Researcher: The target is a Bacteroidales nucleotidyltransferase.

Target sequence: MSERDSIIQHLIEALPAFPIKKAWLFGSYAEGTATKDSDVDLLVTYDNEENISLFTIGGIISNLSDIIGKAVDIVEEDCLLPFARKSVDATKILIYERST

Starting nanobody, numbered sequentially along the chain: QVQLQESGGGSVQAGGSLTLSCAASGYEYSPPRMGWFRQAPGKENEGVAAINLRGDSITYADSVKGRFTISRDNAKDTVYLRMNSLKPEDTAIYYCASYGAAPGRVSPKIYWGQGTQVTVSS

This is the structural model for those sequences.
Amino acid sequence: MSERDSIIQHLIEALPAFPIKKAWLFGSYAEGTATKDSDVDLLVTYDNEENISLFTIGGIISNLSDIIGKAVDIVEEDCLLPFARKSVDATKILIYERST
Amino acid sequence: QVQLQESGGGSVQAGGSLTLSCAASGYEYSPPRMGWFRQAPGKENEGVAAINLRGDSITYADSVKGRFTISRDNAKDTVYLRMNSLKPEDTAIYYCASYGAAPGRVSPKIYWGQGTQVTVSS
């Protein structure tokens, strides 16, 4: 199992515990250019944005980073900056979506 | 390039008040979320108060509700924590945190200040 496949499997197992509706892998791990020092970049939407605080985001980042042994960055889908949107949308990989 | 500068810490008697400030700089735009965390000796870091960009979503730790008030001034990118009715158990290093993007970055990150000591004596 590749490092990326292992990271994705750990993420899939962990994400249901958090108030995340959808998560995509993007950045170097999605593009196949990651190094040992690369962060794991996740693009997310939340179940209910009103319930999300800096505590929520900090908790998600801390717990996911501990689980996978690498730094995790969370990007909120609607906060993705315009200069990056085309590139991210072209390479992102949906890894999690909460059932309705 | 991103910097968070805390100020306003110090020593106070129980029942007293302090106001902490944290000025954020070096971001691409005003950070969407800011807040305060604290770490008491021998304890894990805990969230104290958090506020979104508009100021209409505010969260407090249960232990500080009714005593602490978070606010922000987006013209200055500064977040404040007004602490009233302080107790000895509020003694901790208080850290400012922000969630935002440095210029040219795709992903926002959580940035941390260096911390400011608050000591409440009985």
């Amino acid at each position: 199992m590749s490092e990326r496949d292992s990271i994705i499997q750990h993420l899939i197992e962990a994400l249901p515990a958090f108030p995340i509706k959808k998560a995509w892998l993007f950045g170097s791990y999605a593009e196949g250019t990651a190094t040992k020092d690369s962060d794991v970049d996740l693009l997310v939407t939340y179940d209910n944005e009103e319930n999300i605080s800096l505590f929520t985001i900090g908790g998600i980042i801390s717990n996911l980073s501990d689980i996978i042994g690498k730094a995790v960055d969370i990007v909120e889908e609607d906060c993705l900056l315009p200069f990056a949107r085309k590139s991210v949308d072209a390479t992102k990989i949906l890894i999690y979506e909460r059932s309705t | 390039q991103v910097q968070l500068q805390e100020s306003g810490g110090g020593s106070v008697q129980a029942g007293g008040s302090l106001t902490l400030s944290c000025a954020a700089s070096g971001y691409e735009y005003s950070p969407p979320r800011m807040g305060w965390f604290r770490q008491a000796p021998g304890k894990e870091n805990e969230g104290v108060a958090a506020i979104n960009l508009r100021g209409d979503s505010i969260t407090y730790a249960d232990s500080v509700k009714g005593r602490f008030t978070i606010s922000r001034d987006n013209a200055k990118d500064t977040v404040y924590l007004r602490m009233n009715s302080l107790k000895p158990e509020d003694t901790a290093i208080y850290y400012c945190a922000s969630y935002g993007a440095a210029p040219g970055r795709v992903s926002p990150k959580i940035y941390w200040g260096q911390g400011t000591q608050v000591t409440v004596s009985s």

Every structure and binding outcome here comes from computation rather than measurement.

The binder's Pro108, in CDR3, rests against target Val75. Is the p.Pro108Val variant predicted to bind less or more avidly than the starting sequence?

Modeller: Less avidly, and no reliable pose emerges. Valine is also hydrophobic, so proline's ring may matter for local shape. The start remains the parent sequence.

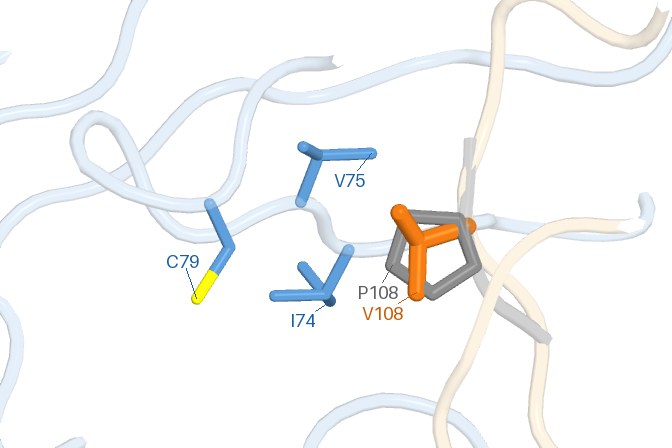
Binder p.Pro108Val, with the old side chain gray, the new one orange, and target Ile74, Val75 and Cys79 blue. In every panel, a dashed line is a polar contact in that particular model; the discussion ignores those that don't recur across predictions.

Researcher: Binder Met34, in CDR1, only grazes target Leu54. Predicted gain, loss or no change from p.Met34Gln?

Modeller: No real change. Glutamine brushes the same leucine, probably too lightly for its polarity to matter. Methionine stays.

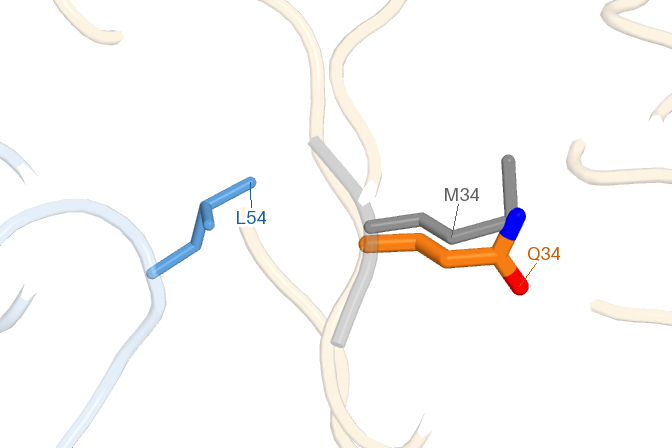
Binder p.Met34Gln beside target Leu54.

Researcher: In CDR3, binder Tyr99 lies against target Ile57 and hydrogen-bonds to the Ile74 backbone. Is p.Tyr99Asn predicted to bind worse than the parent sequence?

Modeller: Yes, far worse, with no dependable pose. Asparagine is probably too short to reach that backbone or cover the isoleucine.

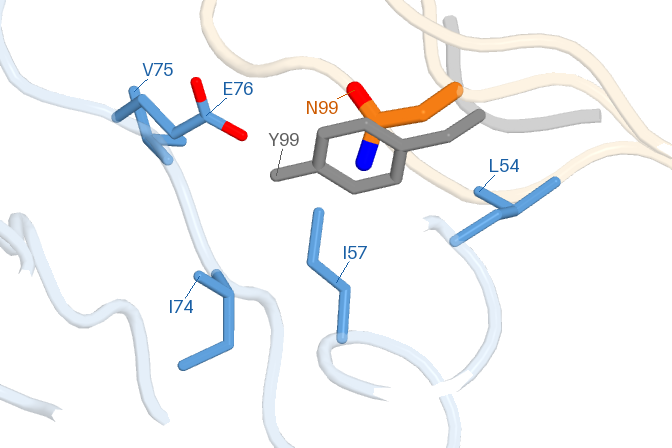
Binder p.Tyr99Asn with target Ile57, Ile74 and their neighbours.

Researcher: Binder Arg33, in CDR1, contacts target Ile52 and Ile57, hydrogen-bonds to the Ile52 backbone and forms a salt bridge with Glu76. Does p.Arg33Ala improve modelled binding?

Modeller: No, it makes it much worse, and the binder cannot be placed confidently. A methyl group presumably replaces neither the packing nor the polar interactions.

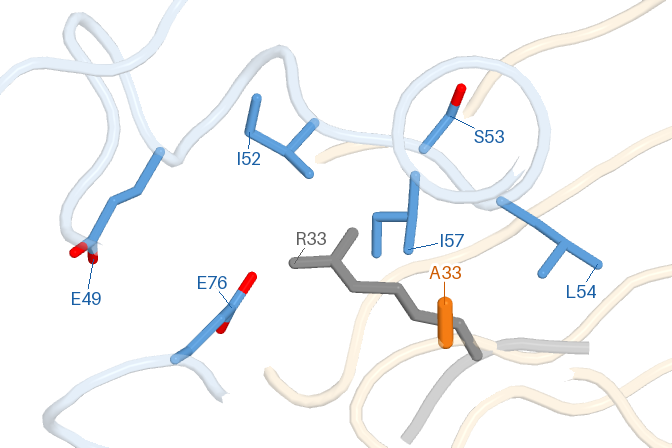
Binder p.Arg33Ala near target Ile52, Ile57 and Glu76.

Researcher: Binder Ala50, in CDR2, sits against target Phe55. Say we engineer in p.Ala50Tyr. Gain, loss or no real change in predicted binding?

Modeller: A large loss. No convincing pose appears, but there may simply be too little room for another ring beside that phenylalanine.

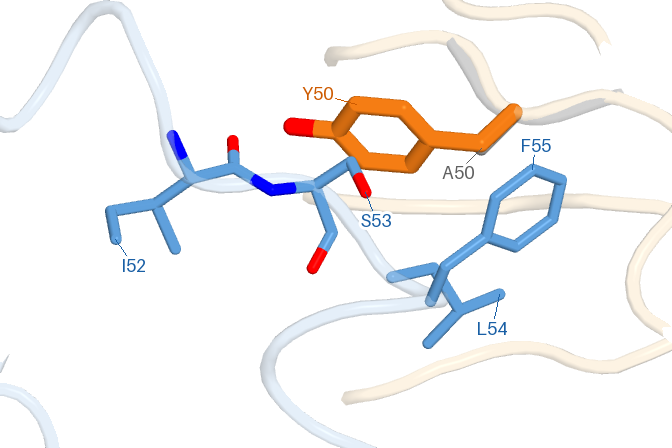
Binder p.Ala50Tyr laid onto the earlier pose, with target Ile52, Ser53, Leu54 and Phe55.

Researcher: Besides that Ala50 contact, binder Val106 meets target Phe26, Phe83 and Ala84, while binder Lys109 forms salt bridges with target Asp39 and Asp73. Does p.Ala50Asp + p.Val106Ile + p.Lys109Asn reduce affinity?

Modeller: Yes, predicted affinity falls sharply, leaving no trustworthy pose. Burying a charge against target Phe55 and losing the salt bridges are both plausible causes, but this variant cannot separate the mutations.

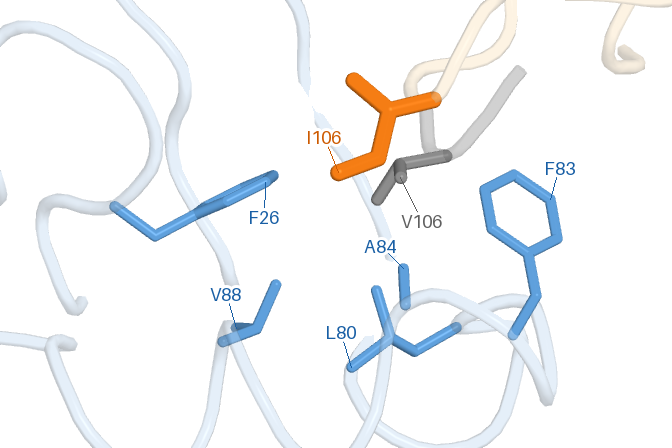
Binder p.Val106Ile among target Phe26, Phe83 and Ala84.

Researcher: Binder Ser57, in CDR2, has no consistent target contact. Is p.Ser57Thr expected to bind less or more avidly than the parent sequence?

Modeller: About equally avidly. Threonine skims target Glu50 and Ile52, apparently adding little, and is not carried forward.

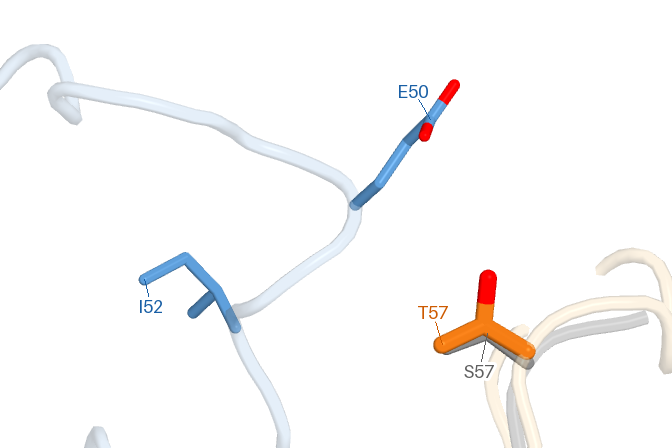
Binder p.Ser57Thr beside target Glu50 and Ile52.

Researcher: Back to binder Tyr99, which meets target Ile57 and the Ile74 backbone. Computed gain, loss or no change from p.Tyr99Phe?

Modeller: A large loss, without a reliable pose. Phenylalanine keeps the ring and lacks only the hydroxyl, which suggests that the hydrogen bond to the target backbone is crucial.

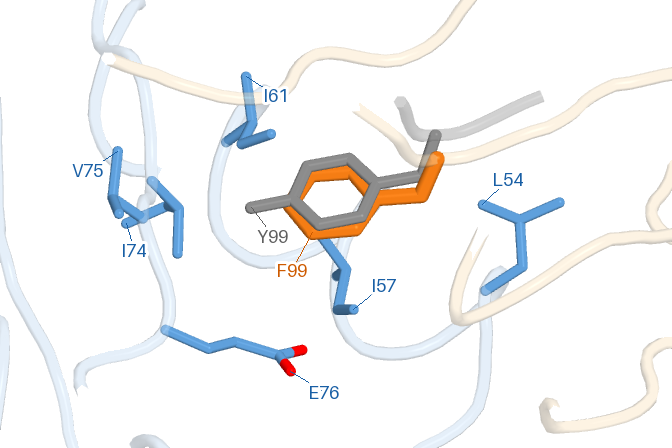
Binder p.Tyr99Phe with target Ile57, Ile61 and Ile74.

Researcher: Binder Arg33 engages target Ile52, Ile57 and Glu76. Is p.Arg33Tyr worse at binding than the parent sequence?

Modeller: No, it is predicted to be better. Tyrosine lies along target Ile52, Ser53, Leu54, Ile57 and Glu76, and hydrogen-bonds to that glutamate. Broader packing with a polar tip may outweigh the lost salt bridge. Elsewhere, binder Glu28 reaches target Leu81 and binder Ser57 hydrogen-bonds to the target's Glu50 backbone, while binder Ile110 leaves target Ile57. This becomes the parent sequence.

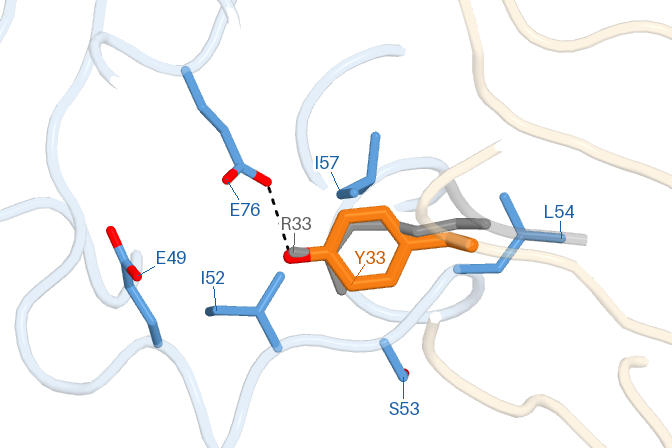
Binder p.Arg33Tyr with target Ile52, Ser53, Leu54, Ile57 and Glu76.

Researcher: Binder Ser30 has no steady partner, Ser57 bonds to the target's Glu50 backbone, and binder Val106 meets target Phe26, Phe83 and Ala84. Does p.Ser30Gly + p.Ser57Arg + p.Val106Ile improve predicted binding?

Modeller: No, it's roughly neutral. The glycine finds no partner. The arginine lies against target Glu49 and Glu50, bonding to the Glu49 backbone instead, and the isoleucine adds target Val88 to valine's contacts. Binder Tyr33 loses target Ile52, so gains and losses may cancel. None of these mutations is kept.

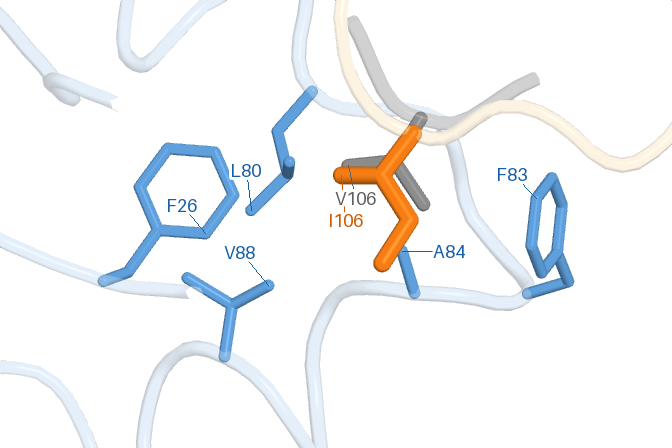
Binder p.Val106Ile with target Phe26, Phe83, Ala84 and Val88.

Researcher: Binder Thr59, in CDR2, touches target Phe55. Say we introduce p.Thr59Ile. Gain, loss or no real change in modelled binding?

Modeller: A large loss, with no credible pose to explain it. Isoleucine might seem suited to an aromatic neighbour, but its extra bulk or missing hydroxyl could spoil the fit.

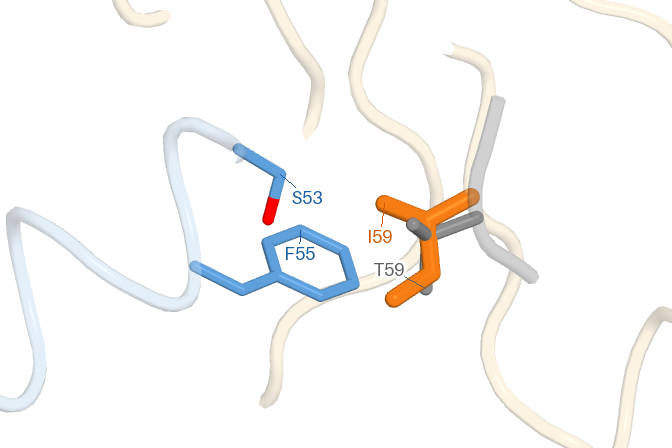
Binder p.Thr59Ile beside target Ser53 and Phe55.

Researcher: Binder Ile110, in CDR3, nestles against target Leu54 and Ile61. Does p.Ile110Val reduce affinity?

Modeller: Yes, computed affinity drops steeply, and the pose becomes uncertain. Valine is only one carbon smaller, so packing against this target helix may need isoleucine's full reach.

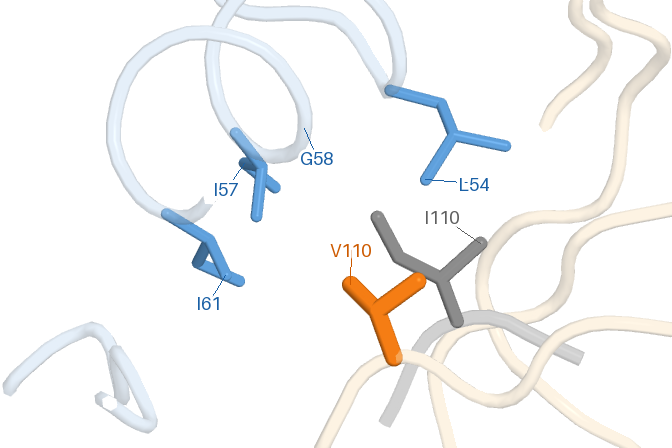
Binder p.Ile110Val with target Leu54, Ile57, Gly58 and Ile61.

Researcher: Binder Tyr33 covers target Ile52, Ser53, Leu54 and Ile57 and hydrogen-bonds to Glu76. Is p.Tyr33Ile predicted to bind less or more avidly than the parent sequence?

Modeller: Far less avidly, with no dependable placement. Like alanine, isoleucine has no polar side-chain group, which may be unfavorable near the target's glutamate.

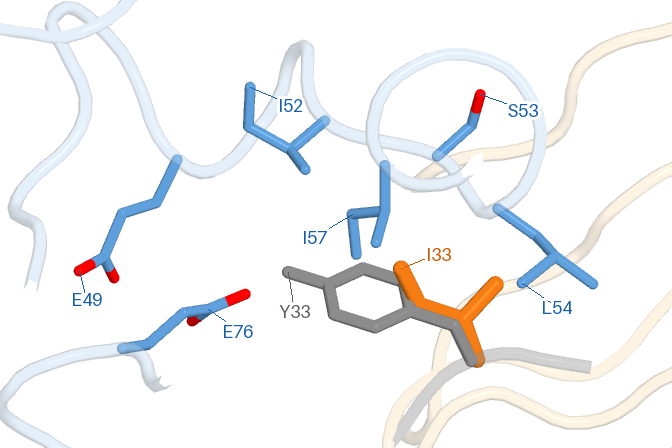
Binder p.Tyr33Ile laid onto the earlier pose, near target Ile52, Leu54, Ile57 and Glu76.

Researcher: Binder Tyr33 therefore keeps those contacts. Its neighbour Pro32 has no consistent partner, and binder Pro108 touches target Val75. Predicted gain, loss or no change from p.Pro32Leu + p.Tyr33Asn + p.Pro108His?

Modeller: Gain. Leucine and histidine both reach target Cys79, histidine retains Val75, and asparagine contacts only Leu54. Binder Tyr99 picks up target Leu54 and binder Lys109 settles against target Asp73, while the contacts from binder Glu28 and Ser57 disappear. New packing around the cysteine may compensate for the lost ring, though no single mutation can take the credit. All three enter the parent sequence.

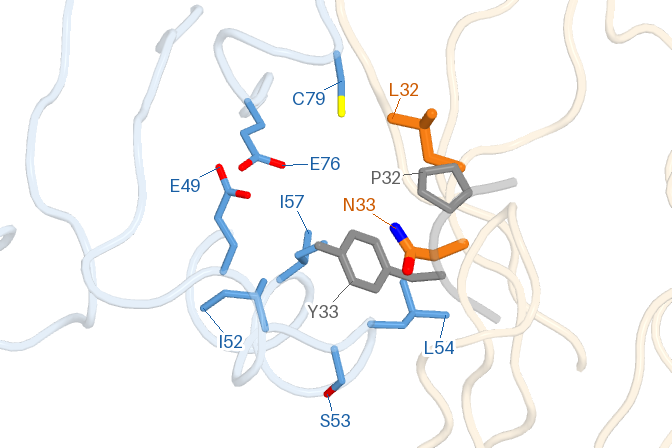
Binder p.Pro32Leu + p.Tyr33Asn with target Leu54, Glu76 and Cys79.

Researcher: Binder Gly55, in CDR2, makes no lasting target contact. Is p.Gly55Thr worse at binding than the parent sequence?

Modeller: No, it is predicted to be better, although threonine makes no lasting contact either. Neighbouring binder Arg54 gains a salt bridge to target Glu76 and packing against Cys79. Binder Tyr99 and Ile110 lose target Leu54, and binder Ser107 loses its hydrogen bond to target Asp41. The effect looks indirect: replacing flexible glycine may favor a loop shape that presents the arginine. This mutation is kept.

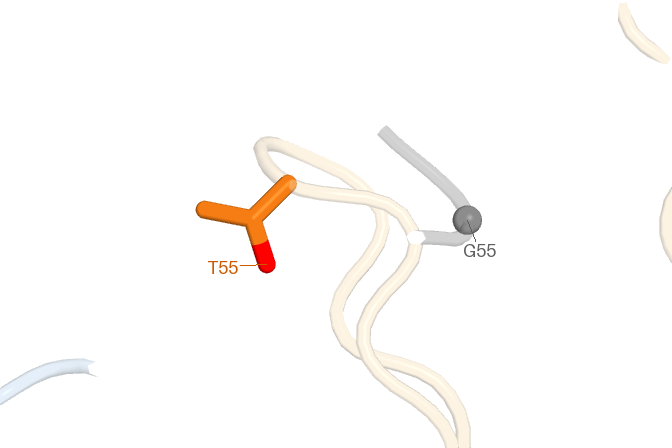
Binder p.Gly55Thr, with the old binder laid onto the new pose and no target residue close enough to draw.

Researcher: Binder Tyr99 still meets target Ile57 and the Ile74 backbone. Does p.Tyr99Gly improve predicted binding?

Modeller: No, it makes it far worse, and no reliable pose remains. Glycine removes both ring and hydroxyl, probably eliminating an anchor. Tyrosine stays.

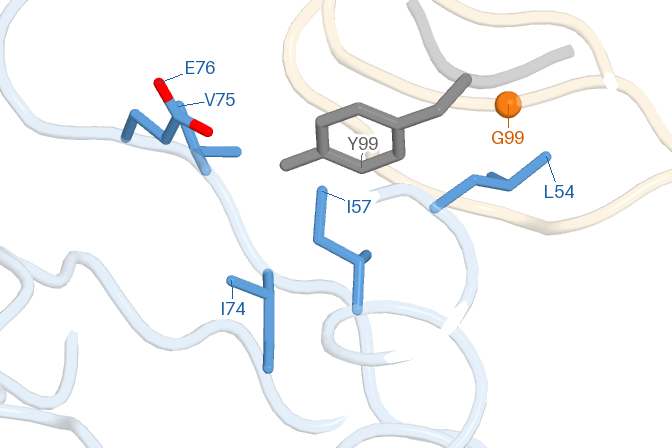
Binder p.Tyr99Gly near target Leu54, Ile57 and Ile74.

Researcher: Which design is best overall?

Modeller: The one carrying p.Pro32Leu + p.Arg33Asn + p.Gly55Thr + p.Pro108His relative to the start. It is predicted to bind far better than the starting nanobody, with a confidently modelled interface.

Its sequence: QVQLQESGGGSVQAGGSLTLSCAASGYEYSPLNMGWFRQAPGKENEGVAAINLRTDSITYADSVKGRFTISRDNAKDTVYLRMNSLKPEDTAIYYCASYGAAPGRVSHKIYWGQGTQVTVSS

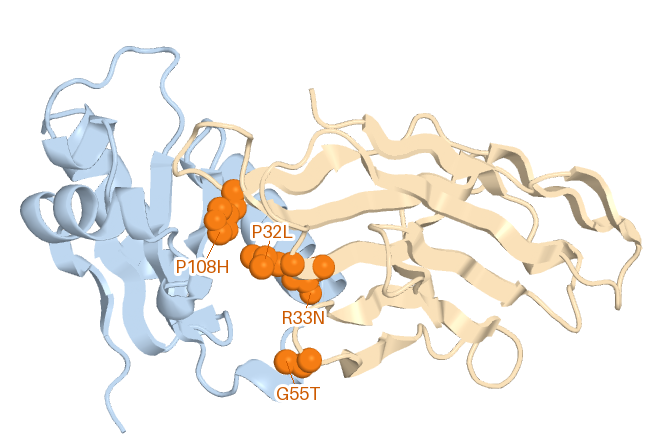
The whole final complex, with the target pale blue, the binder pale orange and side chains differing from the start as orange spheres.

Researcher: What does this target want from a binder?

Modeller: The predictions favor closely fitted packing supported by specific polar contacts. In the binder's CDR3, that means Tyr99 with its hydroxyl for the target's Ile74 backbone, and Ile110 against target Ile57 and Ile61. The favored design also has a branched hydrophobic residue at binder position 106 for target Phe26 and Phe83, and positively charged Lys109 facing target Asp39 and Asp73.

Around target Phe55, the predictions favor compact Ala50 and Thr59 on the binder, alongside its framework Phe37. Binder Leu32 and His108 cover target Cys79, while binder Arg54, perhaps helped by Thr55, pairs with target Glu49, Glu76 and Asp78. Binder position 33 seems to prefer a side chain with a polar group: tyrosine as a single mutation, or asparagine together with Leu32 and His108.

On the binder, the predictions argue against replacing Tyr99, shortening Ile110, enlarging Ala50 or Thr59, placing valine at 108, or putting alanine or isoleucine at 33.